# Nanobody substitutions against an FMN-binding domain protein

The target is an FMN-binding domain-containing protein from Cetobacterium.

Target sequence: MKKILIFSFLISTLTFSSESIGVGKDDKYGYEIKLKLEKDSNGKIKNIEILEDNTKKSISRKALPKLIAEAKIKNSADIDSIAGATYTSDVFKKALKAALENTK

Starting nanobody, numbered sequentially like the target: EVQLAESGGGLVEPGGSLRLSCAASGRDVTFLYMGWGRQAPGKQRELVATILSDGETHYVDSVKGRFTISRDNAKNTVYLQMNSLKPEDTAVYYCNALIQISRIAIRDSWGQGTQVTVSS

Predicted structure:
């Protein structure tokens, strides 16, 4: 109940989100992506922040924006891999899945 | 630091059109994509459309064929042309950008939102 702040619209300003960290690794090359996931109060993906990425940068620079956009649209880690970026896609999906499982 | 300034919201009748604009500015950042999300009353915020730096666009199914995202790189501005508007398009529309702020750090940024209301 957000009465006292006199701001009936304060519900939107008092909306809380949850944050979690996910790490994905591949089995063969040691590629790793670490990301921070923020969900809104309704459990939807609000933000995905890439914190660490040791995959091939020329590939990940093209693939990560597409993967992030699709994950947000679908609100899921169950998204299509990017052609030509299979390892980046798999490591990202593992990281996002782990972050989703770590939120309450 | 990034600023996203939305404009163009308003009240429109069903079947009408609106054009949203978002001017983006930021020091020491690269914009990887820009886009629009919306949050209808009582619903989750959803990403509506994105346009990547190479011009590739993505839309949610509910707006395909009705909404068009575009950008003016000279003005660092993204637009959402919304045609054939329906009452279910009523929402606060938020400008969104995916930014790179270091060699590996990539994150989202969101604007303050602009209200779109479709009603008779």
């Amino acid at each position: 109940m957000k009465k006292i702040l006199i701001f009936s619209f304060l519900i939107s300003t008092l909306t809380f989100s949850s944050e979690s960290i996910g790490v994905g690794k591949d089995d063969k090359y040691g590629y790793e992506i670490k990301l921070k996931l923020e969900k809104d109060s309704n459990g939807k993906i609000k933000n995905i922040e890439i914190l660490e990425d040791n995959t091939k940068k020329s590939i990940s620079r093209k693939a990560l924006p597409k993967l992030i956009a699709e994950a947000k649209i679908k609100n899921s880690a169950d998204i299509d891999s990017i052609a030509g970026a299979t390892y980046t896609s798999d490591v990202f999906k593992k990281a996002l899945k782990a972050a989703l499982e770590n939120t309450k | 630091e990034v600023q996203l300034a939305e404009s163009g919201g308003g009240l429109v009748e069903p079947g009408g059109s609106l054009r949203l604009s978002c001017a983006a500015s930021g020091r020491d950042v690269t914009f990887l994509y820009m886009g629009w999300g919306r949050q209808a009353p009582g619903k989750q915020r959803e990403l509506v459309a994105t346009i990547l730096s190479d011009g590739e666009t993505h839309y949610v199914d509910s707006v395909k064929g009705r909404f068009t995202i575009s950008r003016d790189n000279a003005k660092n501005t993204v637009y959402l042309q919304m045609n054939s508007l329906k009452p279910e398009d009523t929402a606060v529309y938020y400008c969104n950008a995916l930014i790179q702020i270091s060699r590996i750090a990539i994150r989202d940024s969101w604007g303050q939102g602009t209200q779109v209301t479709v009603s008779s």

Every structure and outcome here is a computed prediction, and none has been checked by experiment.

## Step 1: T50R

Problem: Will the target be bound less tightly after changing T to R at binder position 50?

Solution: Yes, much less tightly, the model predicts. T50, in CDR2, only grazes the target's helical A69, and with arginine the binder cannot be placed reliably. A long, positive side chain may be hard to fit beside this lysine-rich helix. The starting design remains the current lead.

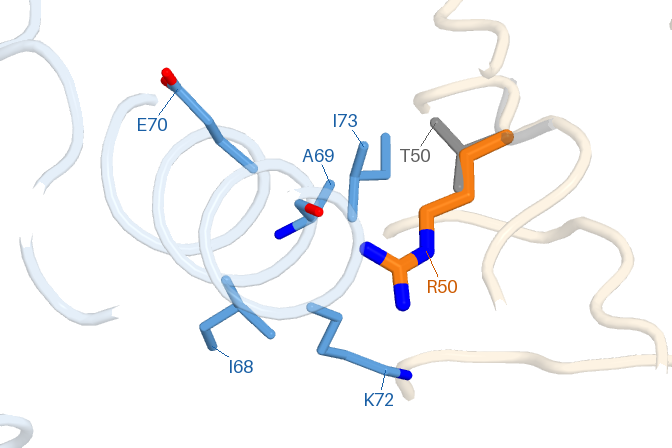
T50R laid onto the earlier pose near target A69 and K72, with the old side chain gray, the new one orange and target residues blue. Throughout, dashed lines are the polar contacts of just the one model drawn; the discussion ignores those that don't recur across predictions.

## Step 2: D108S

Problem: Say we substitute D to S at position 108, in CDR3. Gain, loss, or no real change in binding?

Solution: A predicted loss. D108 rests against target N47 and K72, hydrogen bonds to the I48 backbone and forms a salt bridge with K72. The serine variant has no dependable pose, plausibly because a short, neutral side chain cannot replace that charge pairing. D108 stays.

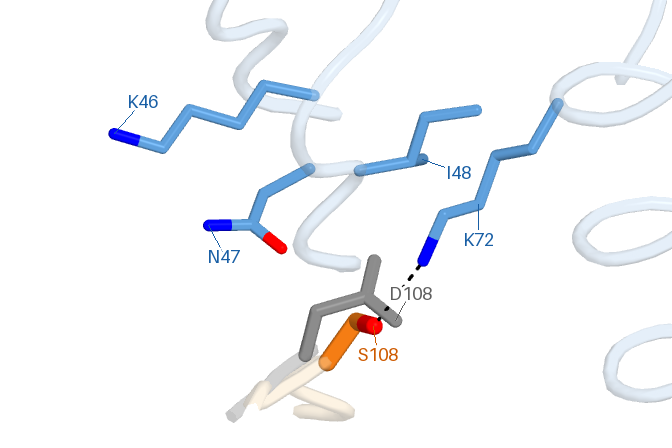
D108S with target K46, N47, I48 and K72.

## Step 3: Y33H

Problem: Does Y to H at position 33, in CDR1, make this nanobody a weaker binder?

Solution: Yes, it is predicted to be weaker. Y33 lies against P65 and A69, a nonpolar patch on the target helix. Histidine leaves the binding position uncertain, perhaps because its more polar ring suits that patch poorly. The current lead is unchanged.

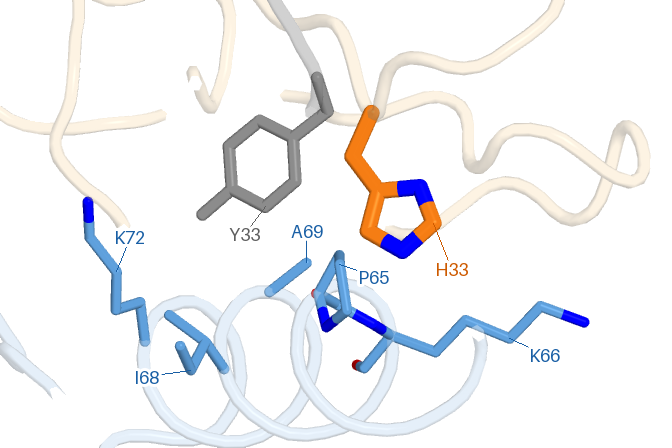
Y33H with target P65, K66, I68, A69 and K72.

## Step 4: Y33K

Problem: Does Y to K at position 33 improve recognition of the target?

Solution: No, predicted recognition worsens sharply. The tyrosine's contact with target P65 and A69 gives way to an unreliable pose. Lysine would bring a positive charge to a nonpolar patch flanked by target K66 and K72, a likely mismatch. The substitution is dropped.

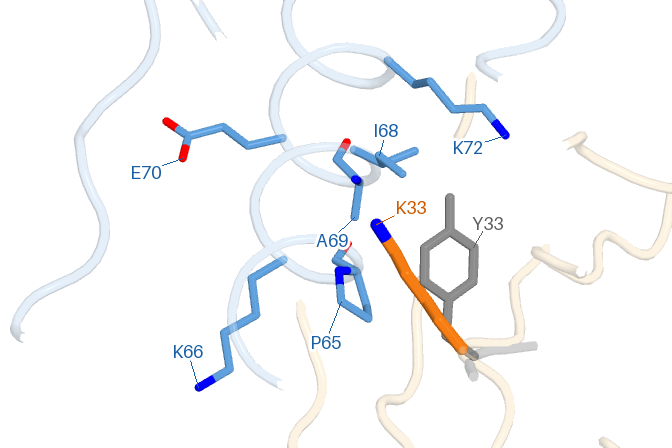
Y33K laid onto the earlier pose, with target P65, K66, A69 and K72.

## Step 5: D108H

Problem: Will the target be held less tightly after D to H at position 108?

Solution: Yes, far less tightly in the prediction. Histidine can hydrogen bond, but it lacks the negative charge that pairs D108 with target K72. As with serine, no trustworthy pose emerges, which suggests that polarity alone is not enough. We keep the starting design.

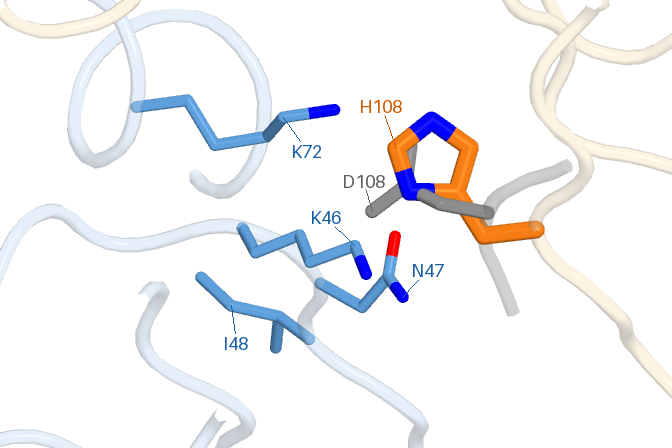
D108H laid onto the earlier pose, with target K46, N47, I48 and K72.

## Step 6: A105V

Problem: Suppose we put A to V at position 105, in CDR3. Does binding gain, lose or stay level?

Solution: A predicted gain. Alanine only brushes target I50, while valine brushes E49, I50 and L51 along the same strand. These light contacts explain little, though valine favors extended backbones and may steady CDR3 alongside that strand. A105V becomes the current lead.

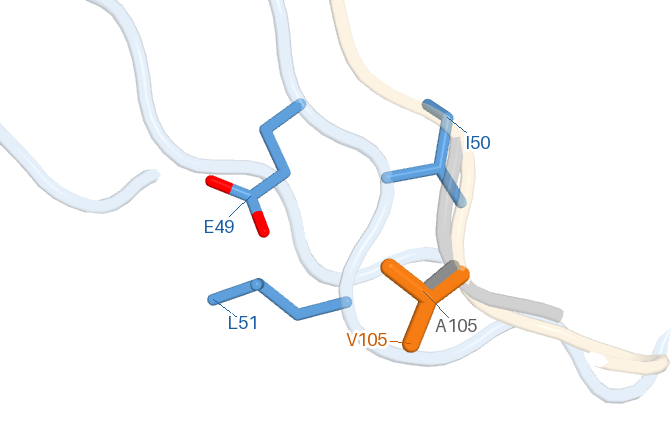
A105V with target E49, I50 and L51.

## Step 7: R103E

Problem: Does R to E at position 103, in CDR3, weaken the binder?

Solution: No, it is predicted to strengthen it. R103 sits at the fringe of the interface, just reaching target K57, and glutamate makes glancing contact with K57 and R61. No salt bridge appears, but a negative charge plausibly suits these positive neighbors better. R103E joins A105V in the current lead.

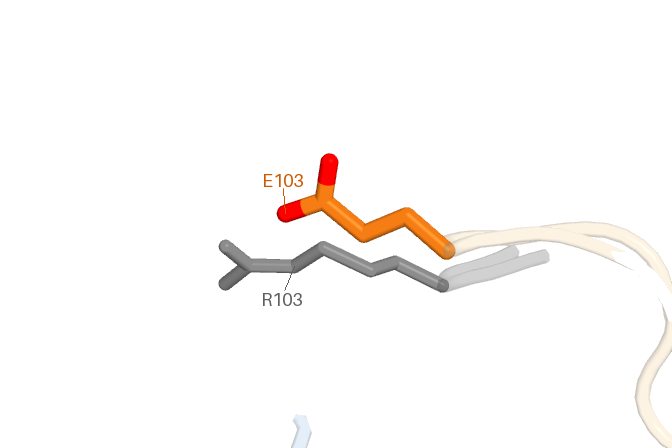
R103E, with no target residue close enough to be drawn.

## Step 8: L52W

Problem: Does L to W at position 52, in CDR2, give better recognition of the target?

Solution: No, modelled recognition is much worse. Leucine leans on target P65 and K66, and tryptophan extends this to A69. Elsewhere, however, binder L47 loses target I73, and binder D108 loses its hydrogen bond to the I48 backbone. The large ring may wedge the partners out of alignment, so L52 stays.

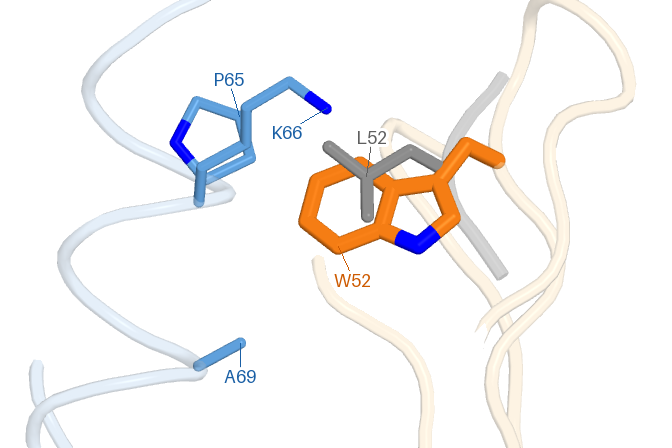
L52W with target P65, K66 and A69.

## Step 9: I104K

Problem: Will the target be bound less tightly after I to K at position 104, in CDR3?

Solution: No, more tightly, according to the model. In the current lead, isoleucine lies against the acidic target residues E52 and D53. Lysine keeps the E52 contact, adds a salt bridge to it and makes a backbone-to-backbone hydrogen bond with D53. Matching the local charge probably helps secure the loop. I104K is carried forward.

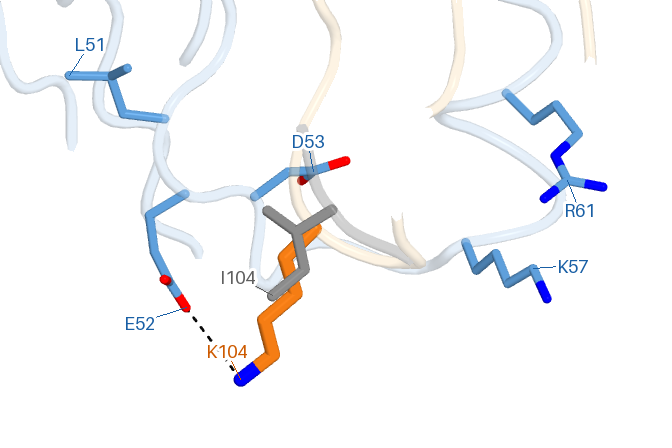
I104K with target L51, E52, D53, K57 and R61.

## Step 10: K104Y

Problem: Say we now make K to Y at position 104. Gain, loss, or no real change?

Solution: A large predicted loss. The links to target E52 and D53 vanish, and tyrosine finds no lasting contact. The whole binder shifts: its Y33 leaves target P65 and K72 for I73, its L52 and L98 pick up I73 and A69 respectively, and its Q44 leaves target K44. A bulky, uncharged ring seems unable to hold this end of the interface. K104 stays.

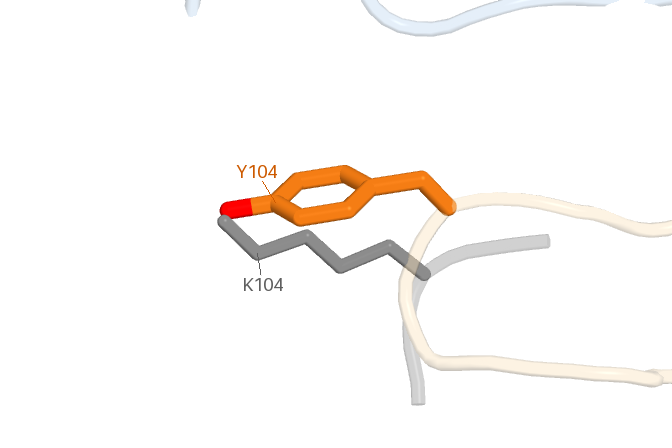
K104Y, with the old binder laid onto the new pose and no target residue close enough to be drawn.

## Step 11: D108W

Problem: Does D to W at position 108 make this a weaker binder?

Solution: Yes, far weaker by prediction. In the current lead, D108 touches target N47 and E49, hydrogen bonds with I48 and E49, and pairs with K72. With tryptophan, the model cannot settle on a complex. Losing the charge is a likely cause, and bulk may add to it. The substitution is discarded.

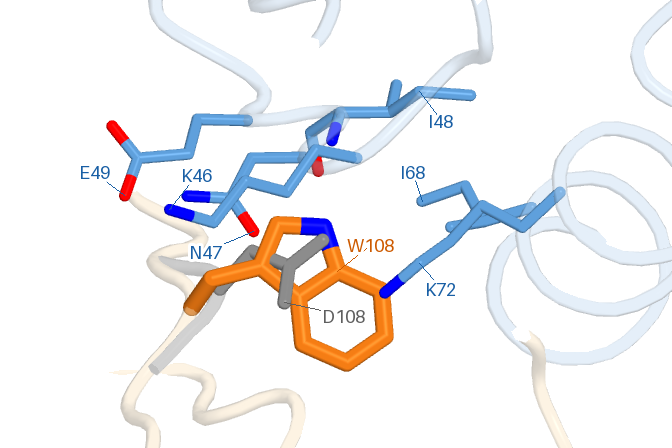
D108W laid onto the earlier pose, with target N47, I48, E49 and K72.

## Step 12: Y33L

Problem: Does Y to L at position 33 improve recognition of the target?

Solution: Yes, predicted recognition improves. Tyrosine here contacts target P65 and A69 and hydrogen bonds to K72. Leucine keeps only P65, while binder L47, in the framework, gains contact with A69. Taken with the histidine and lysine results, this suggests that nonpolar character matters more than a ring or a hydrogen bond. Y33L enters the current lead.

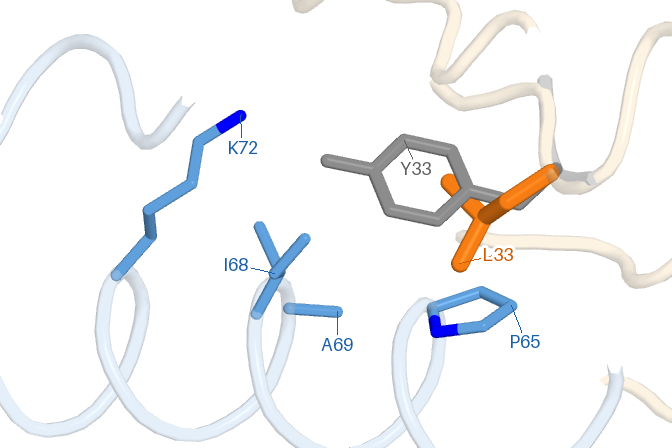
Y33L with target P65, I68, A69 and K72.

## Step 13: I106T

Problem: Will the target be held less tightly after I to T at position 106, in CDR3?

Solution: Yes, the model expects a much looser hold. I106 pairs its backbone with target I50 and nestles against I50 and L64. Threonine keeps the I50 contacts and adds a hydrogen bond to that backbone, but loses L64.

Elsewhere, binder L33 slides from P65 to A69, binder L47 loses A69, K104 stops resting against E52, and D108 gains contact with E49. The extra hydrogen bond apparently cannot replace hydrophobic contact spanning strand and helix. I106 stays.

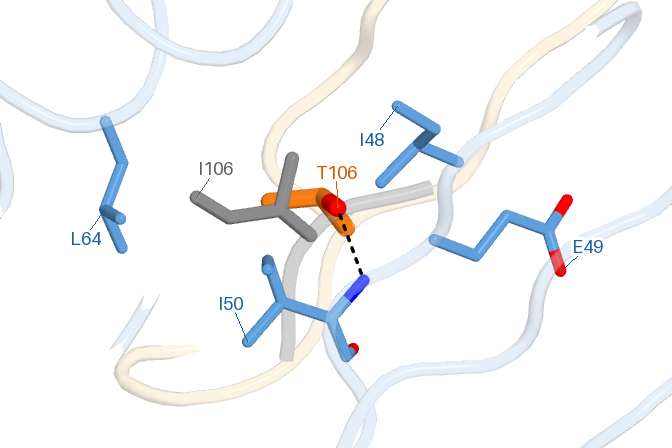
I106T with target I48, E49, I50 and L64.

## Step 14: N96L

Problem: Suppose we introduce N to L at position 96, at the base of CDR3. Gain, loss, or no real change?

Solution: A large loss is predicted. N96 hydrogen bonds to target K72, the lysine that D108 also engages. Leucine is similar in size but cannot accept that bond, and the variant has no reliable pose. K72 appears to need polar partners here, and N96 is retained.

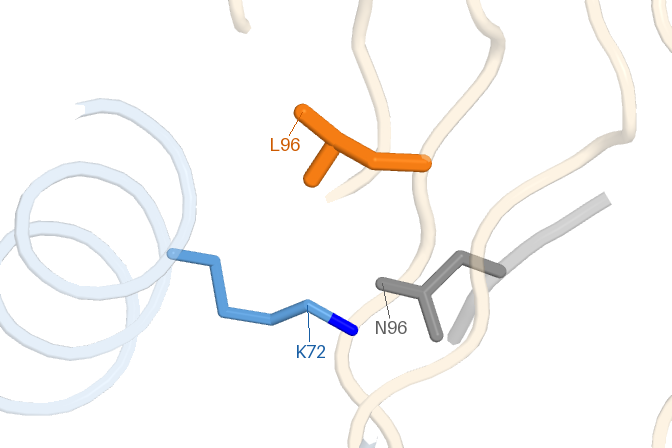
N96L with target K72.

## Step 15: R107Y

Problem: Does R to Y at position 107, in CDR3, weaken the binder?

Solution: Yes, the prediction is much weaker binding. R107 only skims target E49, yet with tyrosine the binder's placement becomes uncertain. So light a contact does not explain the drop, although arginine may contribute through longer-range attraction or the shape of the loop. The current lead stands.

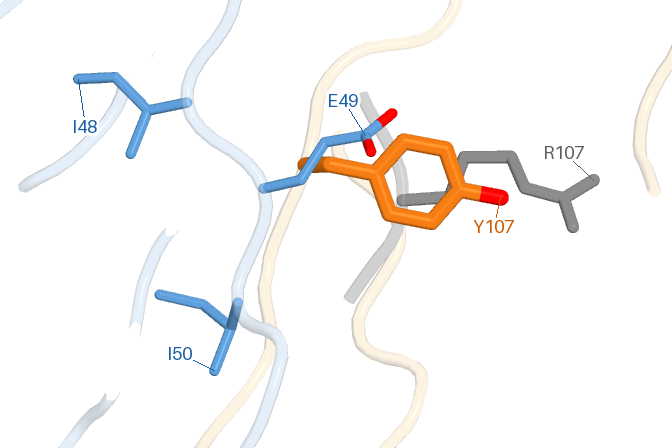
R107Y laid onto the earlier pose, with target I48, E49 and I50.

## Step 16: E56D

Problem: Does E to D at position 56, in CDR2, bring better recognition?

Solution: No, predicted recognition is about the same. Both glutamate and aspartate form a salt bridge with target K66. The flexible lysine can presumably accommodate the shorter partner. With no clear advantage to switching, E56 stays.

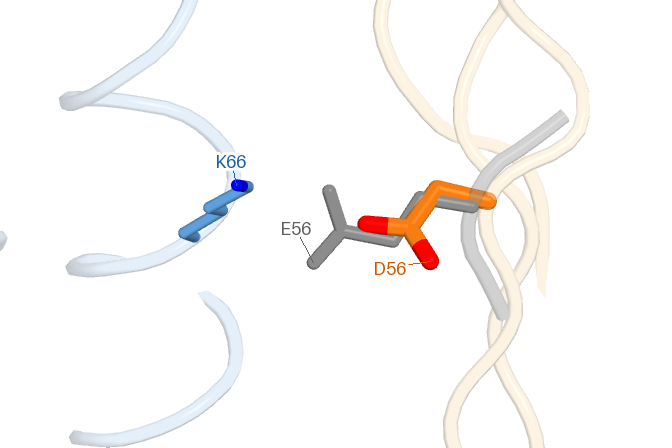
E56D with target K66.

## Step 17: D108R

Problem: Will the target be bound less tightly after D to R at position 108?

Solution: Yes, far less tightly in the model. Aspartate links target N47, I48 and E49 with K72, whereas arginine yields no credible pose and would set a positive charge beside that lysine. Serine, histidine, tryptophan and arginine all lack the negative charge and all fare worse, which points to the salt bridge. D108 is kept.

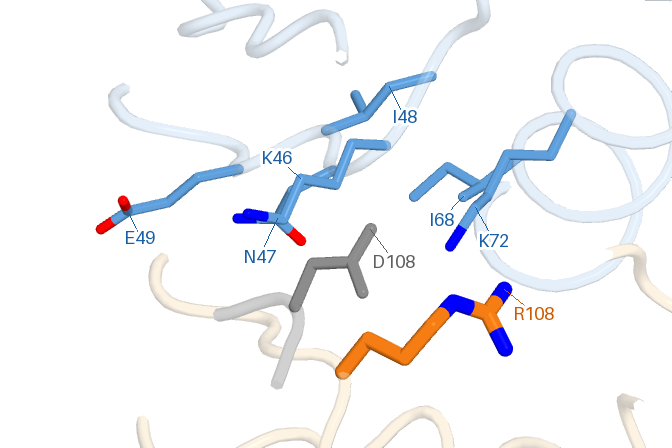
D108R laid onto the earlier pose, with target N47, I48, E49 and K72.

## Step 18: L98V

Problem: Say we make L to V at position 98, in CDR3. Does binding gain, lose or stay level?

Solution: A large predicted loss. Valine still contacts target P65 and I68, as leucine does, so the visible changes lie in the framework. Binder Q44 loses target K44, binder V60 loses I73, and binder R45 no longer sits near the like-charged K46. The local contacts do not explain the result, though a shorter side chain may alter how the binder seats. L98 stays.

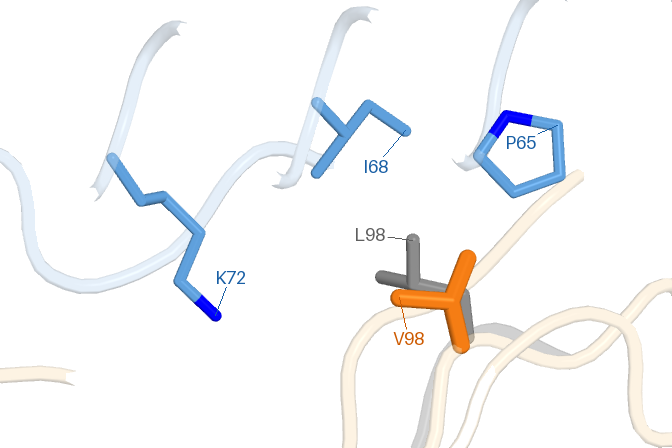
L98V with target P65, I68 and K72.

## The final design

The best design is the lead from step 12, carrying Y33L, R103E, I104K and A105V. Its predicted binding is far better than that of the start, and its interface is modelled with confidence.

Final sequence: EVQLAESGGGLVEPGGSLRLSCAASGRDVTFLLMGWGRQAPGKQRELVATILSDGETHYVDSVKGRFTISRDNAKNTVYLQMNSLKPEDTAVYYCNALIQISEKVIRDSWGQGTQVTVSS

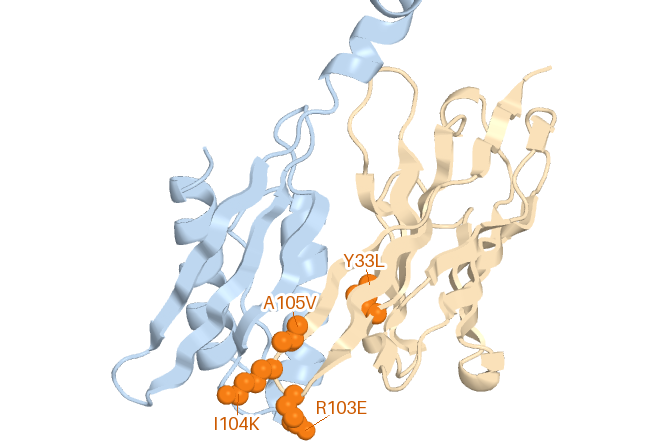
The final complex, with the target pale blue, the binder pale orange and the side chains that differ from the start as orange spheres.

## What this target wants from a binder

The predictions favor a CDR3 that runs along the target strand from N47 to D53 and also reaches the neighboring helix. Binder position 106 needs a hydrophobic side chain such as isoleucine to span target I50 and L64. Target K72 is best met by aspartate at 108 and asparagine at 96. Nearby, the model prefers lysine at 104 for target E52, glutamate at 103 near K57 and R61, valine at 105 and arginine at 107.

On the helix face around P65, I68 and A69, it favors leucines at binder positions 33, 52 and 98, with either acidic residue at 56 for target K66. Framework L47 and V60 cover target I73, while framework Q44, R45 and W110 meet the stretch from N42 to N47, though none of these was varied.

The predictions argue against losing the charge at 108, making 96 nonpolar, making 106 polar or shortening 98. They also disfavor histidine or lysine at 33, arginine at 50, and large rings at 52, 104 or 107. An added contact is a poor trade when the rest of the interface slips.